The target is the ribosome-associated translation inhibitor RaiA, from a bacterium of the candidate phyla.

Target sequence: MTIDIQGLPTRSALRTRVAKQLTEALRPLGAKPVTAKATFFAERGPGIGVRCALTVRLPYRPSVRVEHVSDTPRSAFDGSFATLERQLAKYRERLSERRRRPKKYYVAKRLLTAGLAPGEER

Starting binder, a nanobody numbered sequentially along the chain: QVQLQESGGGLVQAGGSLRLSCAASGRDVDELAMGWYRQAPGKERELVATIVLETNTDYADSVRGRFTIARDNAKNTVYLQMNSLNPEDTAVYYCNARLSDYYLGKTYDYWGQGTQVTVSS

Predicted starting complex, target first:
């Protein structure tokens, strides 16, 4: 697992928070190579603004890309991270469904016992 | 909670320079949006300069090119270098720290007590 953080000082409390929260959010996704990038940008416009963009590259899936704009770096990250967690929960749910319902195994066993070939459903 | 303490104000002649300092405690300045405001007698408080992230700075048009905002993360301090001062820069200067709480949807502004800058002609 690789985490790349751009747009923050090398030694900062916010950099530490970003690394910790991304690590914890990504750890349950398993042993496959997962990479995350966090980038902080200045936003122009009325008042001062910060955009935090988060990108997570998943094995054999499209990347998850989210962003949030706020007037502070902490809130920009927290908003982007909240969206990221919601999207990662959807991915984790799909992994859990595959574990809970090994349809091929049970269907094949039942069909062979009943004299039906695997994969022939009504 | 963020506490802010300004220093460096005083009396200076036109064309002179001052450097204001704002020492922050309670939070690291790299989590915050930091800024300097000023209020002249009989006027509303106005934004002078802001800094967020490492080098994202902005300035009021009246001070652009003369004032420079900077921060020192190791000292948790923000500076305002004021050059080419004129009498219209006379004001109380306030340090501001903004903290936004994404989960509560609230923005908190913390202010120092201010430091007087007086520019004589």
């Amino acid at each position: 697992m690789t985490i790349d953080i751009q747009g923050l000082p090398t030694r900062s409390a916010l950099r530490t928070r970003v690394a910790k929260q991304l690590t914890e959010a990504l750890r349950p996704l398993g042993a496959k190579p997962v990479t995350a990038k966090a980038t902080f940008f200045a936003e122009r416009g009325p008042g001062i603004g910060v955009r935090c963009a988060l990108t997570v590259r998943l094995p054999y899936r499209p990347s998850v890309r989210v962003e949030h704009v706020s007037d502070t770096p902490r809130s920009a990250f927290d908003g982007s991270f909240a969206t990221l967690e919601r999207q990662l929960a959807k991915y984790r749910e799909r992994l859990s469904e595959r574990r809970r319902r090994p349809k091929k195994y049970y269907v094949a066993k039942r069909l062979l016992t009943a004299g039906l070939a695997p994969g022939e459903e009504r | 909670q963020v506490q802010l303490q300004e220093s460096g104000g005083g009396l200076v002649q036109a064309g002179g320079s001052l450097r204001l300092s704002c020492a922050a405690s309670g939070r690291d300045v790299d989590e915050l949006a930091m800024g300097w405001y000023r209020q002249a007698p009989g006027k509303e408080r106005e934004l002078v300069a802001t800094i967020v992230l490492e080098t994202n700075t902005d300035y009021a048009d009246s001070v652009r090119g003369r004032f420079t905002i900077a921060r020192d993360n190791a000292k948790n301090t923000v500076y305002l270098q004021m050059n080419s001062l004129n009498p219209e820069d006379t004001a109380v200067y306030y340090c501001n720290a903004r903290l936004s709480d994404y989960y509560l949807g609230k923005t908190y502004d913390y202010w120092g007590q201010g430091t007087q800058v007086t520019v004589s002609s």

Nobody has made or tested any binder described here; the structures and the effects on binding are all computed.

## Mutant 1: R27K + L99D + S100R

Following R27K + L99D + S100R, the complex with the target is predicted to be more stable. In CDR1, the binder's R27 sits close to the target's R74, like charge facing like; K27 makes no steady contact. In CDR3, L99 only grazes the target's T72, and D99 does the same. S100 gives up a hydrogen bond to D71, while R100 rests against S75. Less repulsion at R74 may help, but the three mutations are not separated. All three enter the new parent.

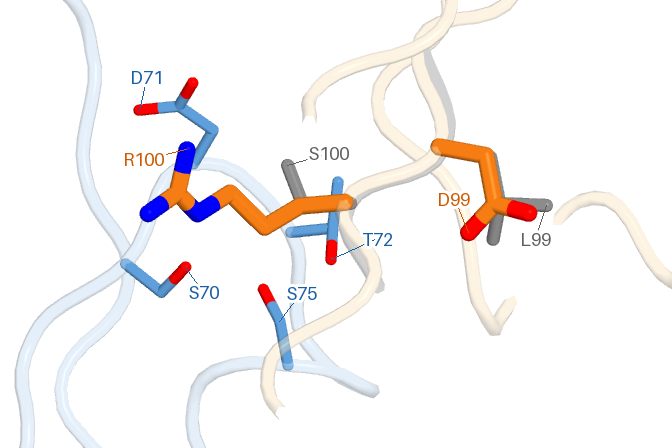
Close-up of S100R and L99D near target residues S70, D71, T72 and S75, with the old side chains gray, the new ones orange and the target's residues blue. Here and below, any dashes link polar atoms that lie close in one sampled model; the text goes by what most predictions agree on, which may be fewer bonds.

## Mutant 2: Y103I

Seemingly, the Y103I variant's predicted affinity for the target is far lower than the parent's. Y103, in CDR3, lies against the target's D78, and I103 makes no steady contact. Nearby, V52 loses P73 and Y102 loses S75, while T50 gains I48. Isoleucine has neither the ring nor the hydroxyl of tyrosine, which probably explains why it cannot fill the same role. The parent stays as it was.

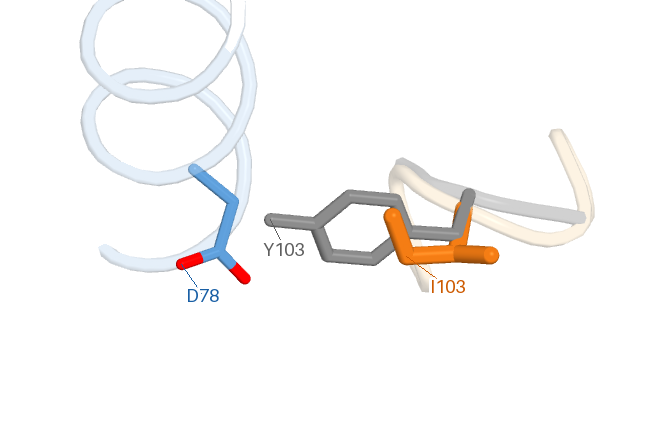
Close-up of Y103I near target residue D78.

## Mutant 3: D28Q + E31G + Y102A

Applied to this binder, D28Q + E31G + Y102A is predicted to be strongly detrimental to binding the target. In CDR1, Q28 keeps the contact of D28 with the target's A13. E31 forms salt bridges with R17 and R74; G31 has no side chain to do so and keeps only a backbone-to-backbone hydrogen bond with R74. In CDR3, Y102 touches H68, S75, D78, G79 and A82, but A102 reaches only D78. Lost charge pairing and lost aromatic surface are both plausible causes, in unknown shares. The parent is unchanged.

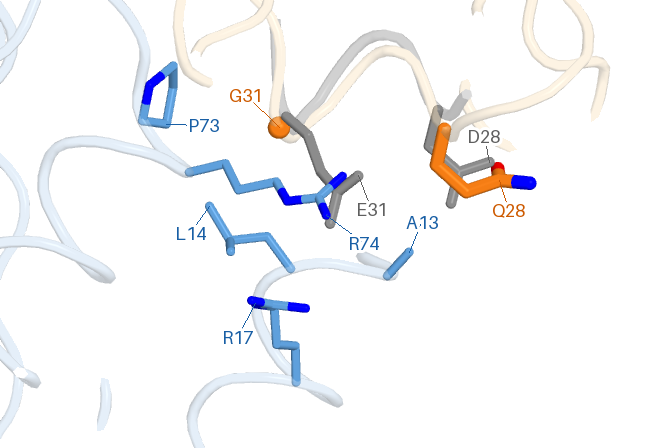
Close-up of E31G and D28Q near target residues A13, L14, R17, P73 and R74.

## Mutant 4: R100L

Variant R100L is annotated, by prediction, as affinity-lowering. The drop is plain rather than large. In CDR3, L100 keeps the contact of R100 with the target's S75, and the only listed loss is between V52 and P73. The contacts explain little. One candidate is the missing positive charge, since the acidic D71 is close by. The parent keeps R100.

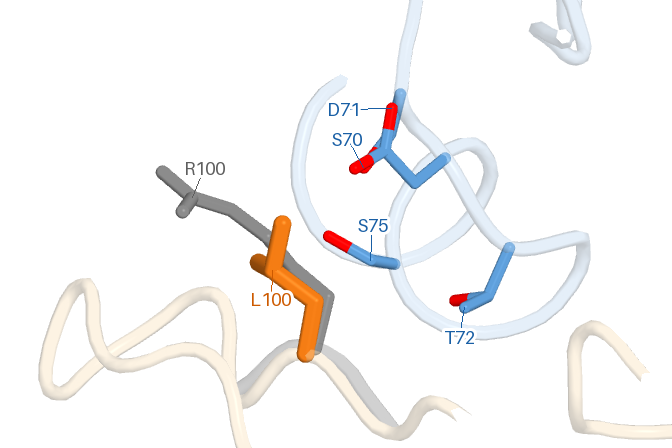
Close-up of R100L near target residues S70, D71, T72 and S75.

## Mutant 5: E31V + D58Y + R100Y

The E31V + D58Y + R100Y variant is predicted to bind the target far less avidly than the parent. V31 loses the salt bridges to the target's R17 and R74 and merely brushes T72. In CDR2, D58 has no steady contact, and Y58 adds only a light touch on G45, P46 and G47. Y100 still meets S75. Elsewhere D28 loses A13 and V52 loses P73, while T50 gains I48. An uncharged valine cannot pair with arginines, which may account for part of the drop. The parent carries on unchanged.

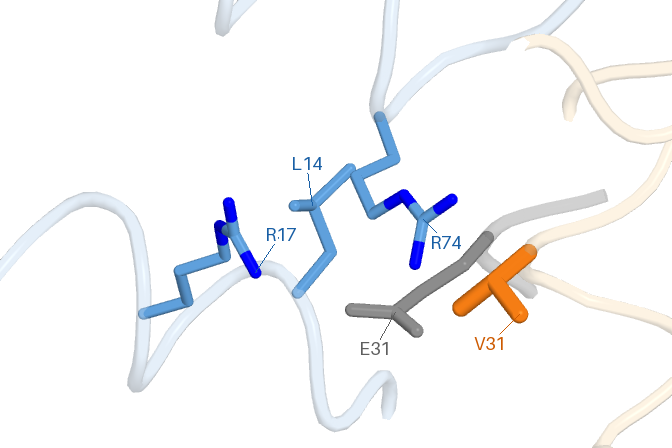
Close-up of E31V near target residues L14, R17 and R74.

## Mutant 6: N56I

The predicted interface of N56I with the target is likely better than that of the parent. In CDR2, N56 sits against the target's A42, whereas I56 only skims R44. Its neighbors V52 and T55 now reach A42, though L53 loses F41 and V50. With gains and losses mixed, the contacts do not settle the matter; a nonpolar side chain may simply suit this largely nonpolar area better. N56I joins the parent.

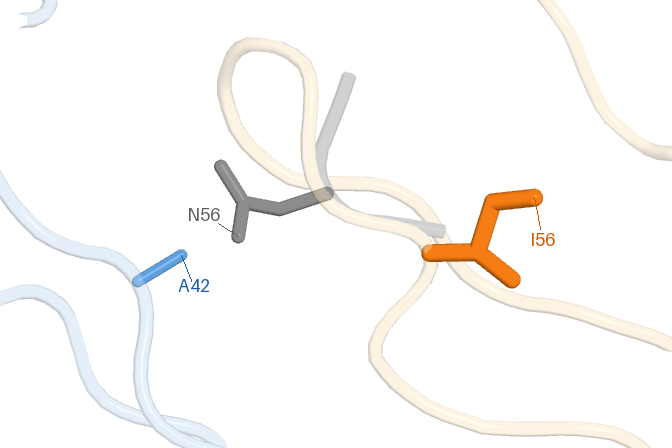
Close-up of N56I near target residue A42.

## Mutant 7: E31D + A33P + Y102D

Following E31D + A33P + Y102D, the complex with the target is predicted to be far less stable. In the parent, E31 pairs with the target's R74, A33 lightly meets D71 and T72, and Y102 covers H68, S75, D78, G79 and A82. The mutant's placement is too uncertain for its contacts to be read. Y102D removes a ring and brings negative charge toward the acidic D78, a likely handicap, but its share cannot be isolated. The parent remains.

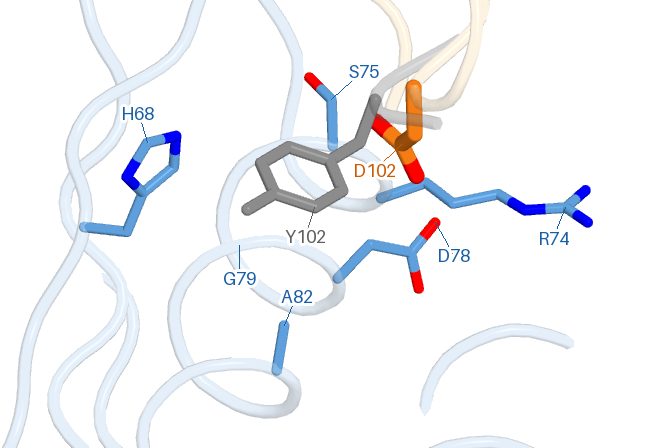
Close-up of Y102D, laid onto the earlier design's pose, near target residues H68, R74, S75, D78, G79 and A82.

## Mutant 8: R100L, now beside I56

Seemingly, the R100L variant's predicted affinity for the target is lower than the parent's, again by a plain margin. L100 keeps both contacts of R100, with the target's D71 and S75. R98 loses D71, and the backbone of I56 gains a hydrogen bond to R44. Leucine can touch D71 but cannot offset its negative charge, which probably matters here. R100 stays in the parent.

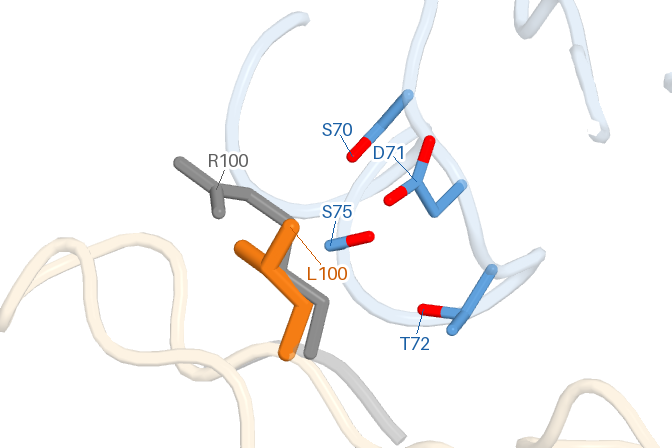
Close-up of R100L near target residues S70, D71, T72 and S75.

## Mutant 9: D30S + L32I + R98V

Applied to this binder, D30S + L32I + R98V is predicted to be beneficial for binding the target. In CDR1, D30 hydrogen-bonds to the target's S12, while the side chain of S30 bonds to the backbone of L14 instead. I32 brushes T72 and P73 just as L32 did. In CDR3, R98 gives up D71, and V98 only grazes T72. Meanwhile T107 gains a hydrogen bond to D71, and E31 gains contact with L14 and a backbone-to-backbone hydrogen bond with R74. These new polar links may outweigh the loss at R98, though no single mutation can take the credit. All three enter the parent.

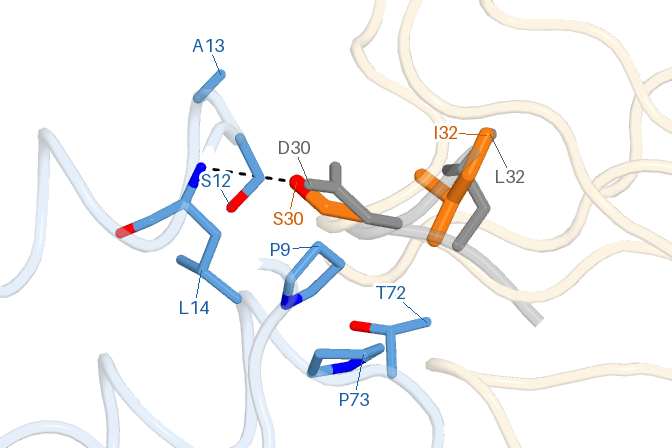
Close-up of D30S and L32I near target residues P9, S12, A13, L14, T72 and P73.

## Mutant 10: L53P + R100L + Y103H

Variant L53P + R100L + Y103H is annotated, by prediction, as strongly affinity-lowering. In the parent, L53 in CDR2 lies on the target's F40 and P73, R100 meets D71 and S75, and Y103 meets D78. The mutant has no reliable placement, so no new contacts can be described. R100L alone gave smaller predicted losses in earlier parents, so the other two mutations probably add to the damage. The parent is kept.

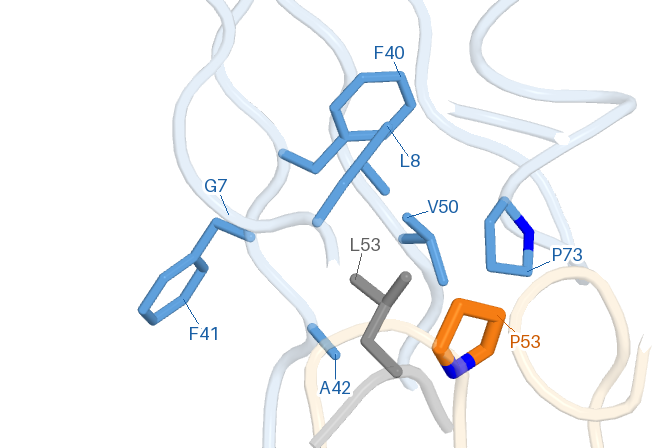
Close-up of L53P, laid onto the earlier design's pose, near target residues G7, L8, F40, F41, A42, V50 and P73.

## Mutant 11: E31D + R100S + Y102F

The E31D + R100S + Y102F variant is predicted to bind the target far less avidly than the parent. These look like mild swaps: D31 keeps the charge of E31, and F102 keeps the ring of Y102. Yet D31 is shorter, S100 is uncharged and F102 lacks the hydroxyl. The modelled complex is too uncertain to show which change matters most. The parent stands.

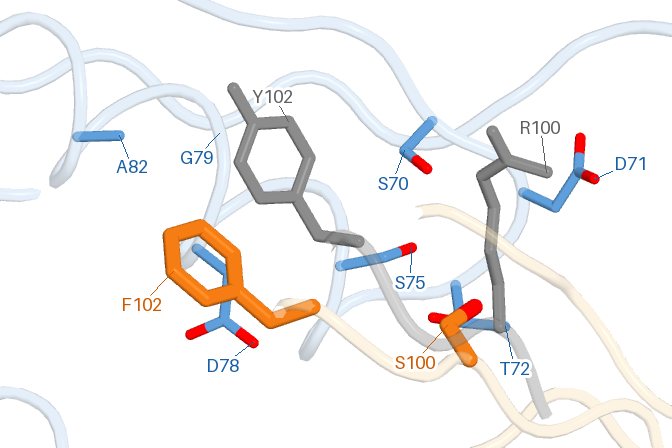
Close-up of Y102F and R100S, laid onto the earlier design's pose, near target residues S70, D71, T72, S75, D78, G79 and A82.

## Mutant 12: E31D + I32L + I56L

The predicted interface of E31D + I32L + I56L with the target is likely far worse than that of the parent. Here the contacts can be read. D31 keeps the target's L14 but loses the salt bridges to R17 and R74 and the backbone bond with R74. L32 still grazes P73, and L56 gains A42. S30 trades its bond to L14 for contact with P9, D28 now hydrogen-bonds to the backbone of A13, L53 gains F41, and V52 loses V50. Aspartate's shorter side chain is the likeliest culprit, though the mutations came together. The parent does not change.

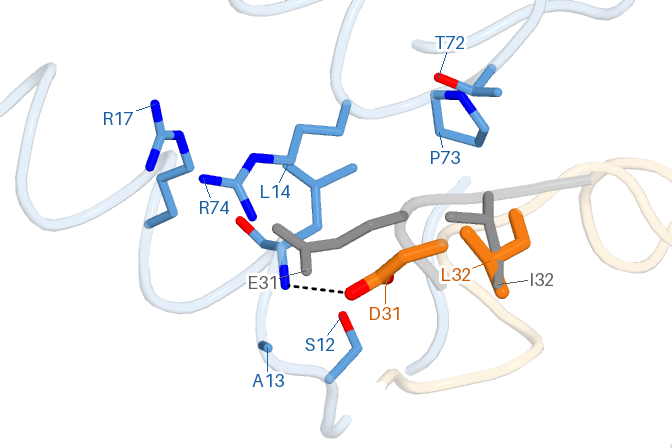
Close-up of E31D and I32L near target residues S12, A13, L14, R17, T72, P73 and R74.

## Mutant 13: E31D + V98R + D99L

Following E31D + V98R + D99L, the complex with the target is predicted to be far less stable. V98R and D99L restore the starting residues, at positions where the parent only grazes the target's T72. E31D again shortens the side chain that pairs with R17 and R74, a plausible weakness. With no dependable placement, the contributions stay unresolved. The parent holds.

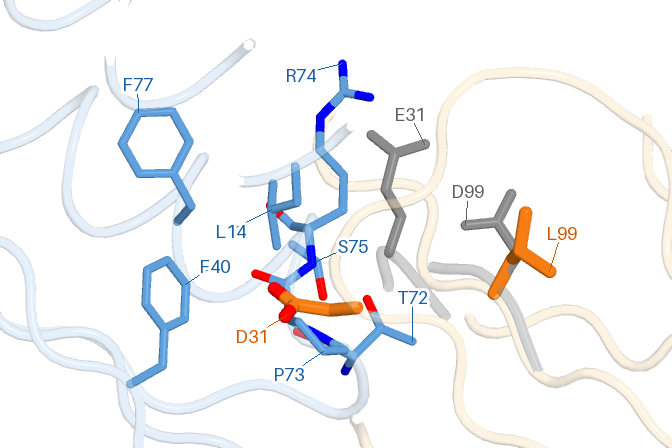
Close-up of E31D and D99L, laid onto the earlier design's pose, near target residues L14, F40, T72, P73, R74, S75 and F77.

## Mutant 14: D28Y + E31Y + Y102N

Seemingly, the D28Y + E31Y + Y102N variant's predicted affinity for the target is far lower than the parent's. D28 meets the target's A13, E31 pairs with R17 and R74, and Y102 covers S75, D78, G79 and A82. Y31 lacks the negative charge and N102 lacks the ring, so both anchors are probably weakened. The mutant's own contacts cannot be modelled with confidence. The parent is retained.

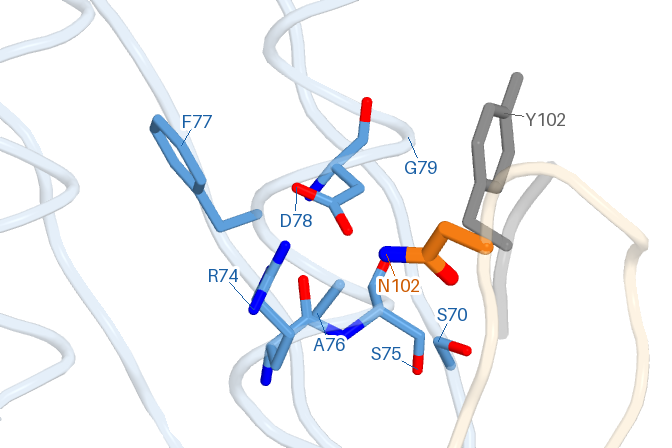
Close-up of Y102N, laid onto the earlier design's pose, near target residues S70, R74, S75, A76, F77, D78 and G79.

## Mutant 15: R100F

Applied to this binder, R100F is predicted to be strongly detrimental to binding the target. R100 touches the target's D71 and S75; F100 has no trustworthy placement. As a single mutation, it carries the whole predicted loss. Phenylalanine is bulky and uncharged, so it probably cannot replace arginine beside acidic D71. The parent remains in place.

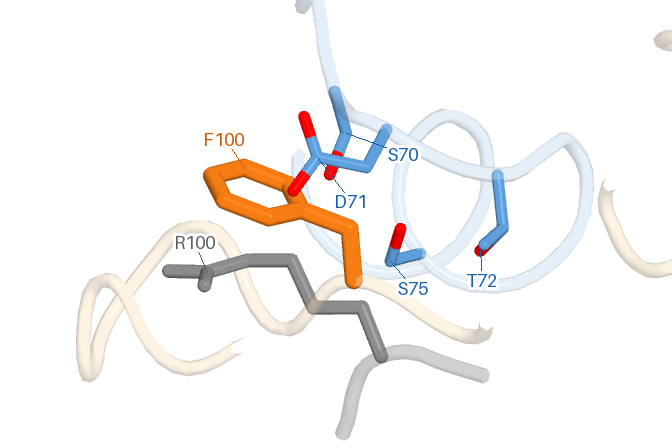
Close-up of R100F, laid onto the earlier design's pose, near target residues S70, D71, T72 and S75.

## The best design

The best design is the parent formed by D30S + L32I + R98V, which also carries R27K, L99D, S100R and N56I. It is predicted to bind far better than the starting nanobody.

Final binder: QVQLQESGGGLVQAGGSLRLSCAASGKDVSEIAMGWYRQAPGKERELVATIVLETITDYADSVRGRFTIARDNAKNTVYLQMNSLNPEDTAVYYCNAVDRDYYLGKTYDYWGQGTQVTVSS

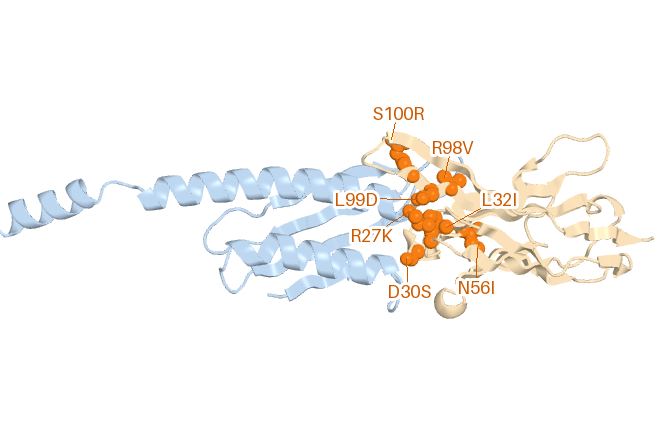
The whole final complex, with the target pale blue, the binder pale orange and the side chains that differ from the start shown as orange spheres.

## What this target wants from a binder

The predictions favor a glutamate at position 31, facing the target's basic R17 and R74. Glycine, valine, tyrosine and the shorter aspartate all appear in mutants with large predicted losses, though always alongside other mutations.

They favor tyrosines at 102 and 103, over the patch around D78. Y103I fails alone in the predictions; every replacement of Y102, even phenylalanine, comes in company, so that lesson is less certain.

At 100, near D71, they favor a long, positively charged side chain. Leucine costs a plain amount and phenylalanine a large one, each tested alone.

In CDR2, nonpolar V52 and L53 suit the surface formed by F40, A42, V50 and P73, and N56I helps on its own. Proline at 53 is best avoided, with the caution that it was tried only in combination. Around 30 and 98, small S30 and V98 belong to a favorable trio, but their separate worth is unknown.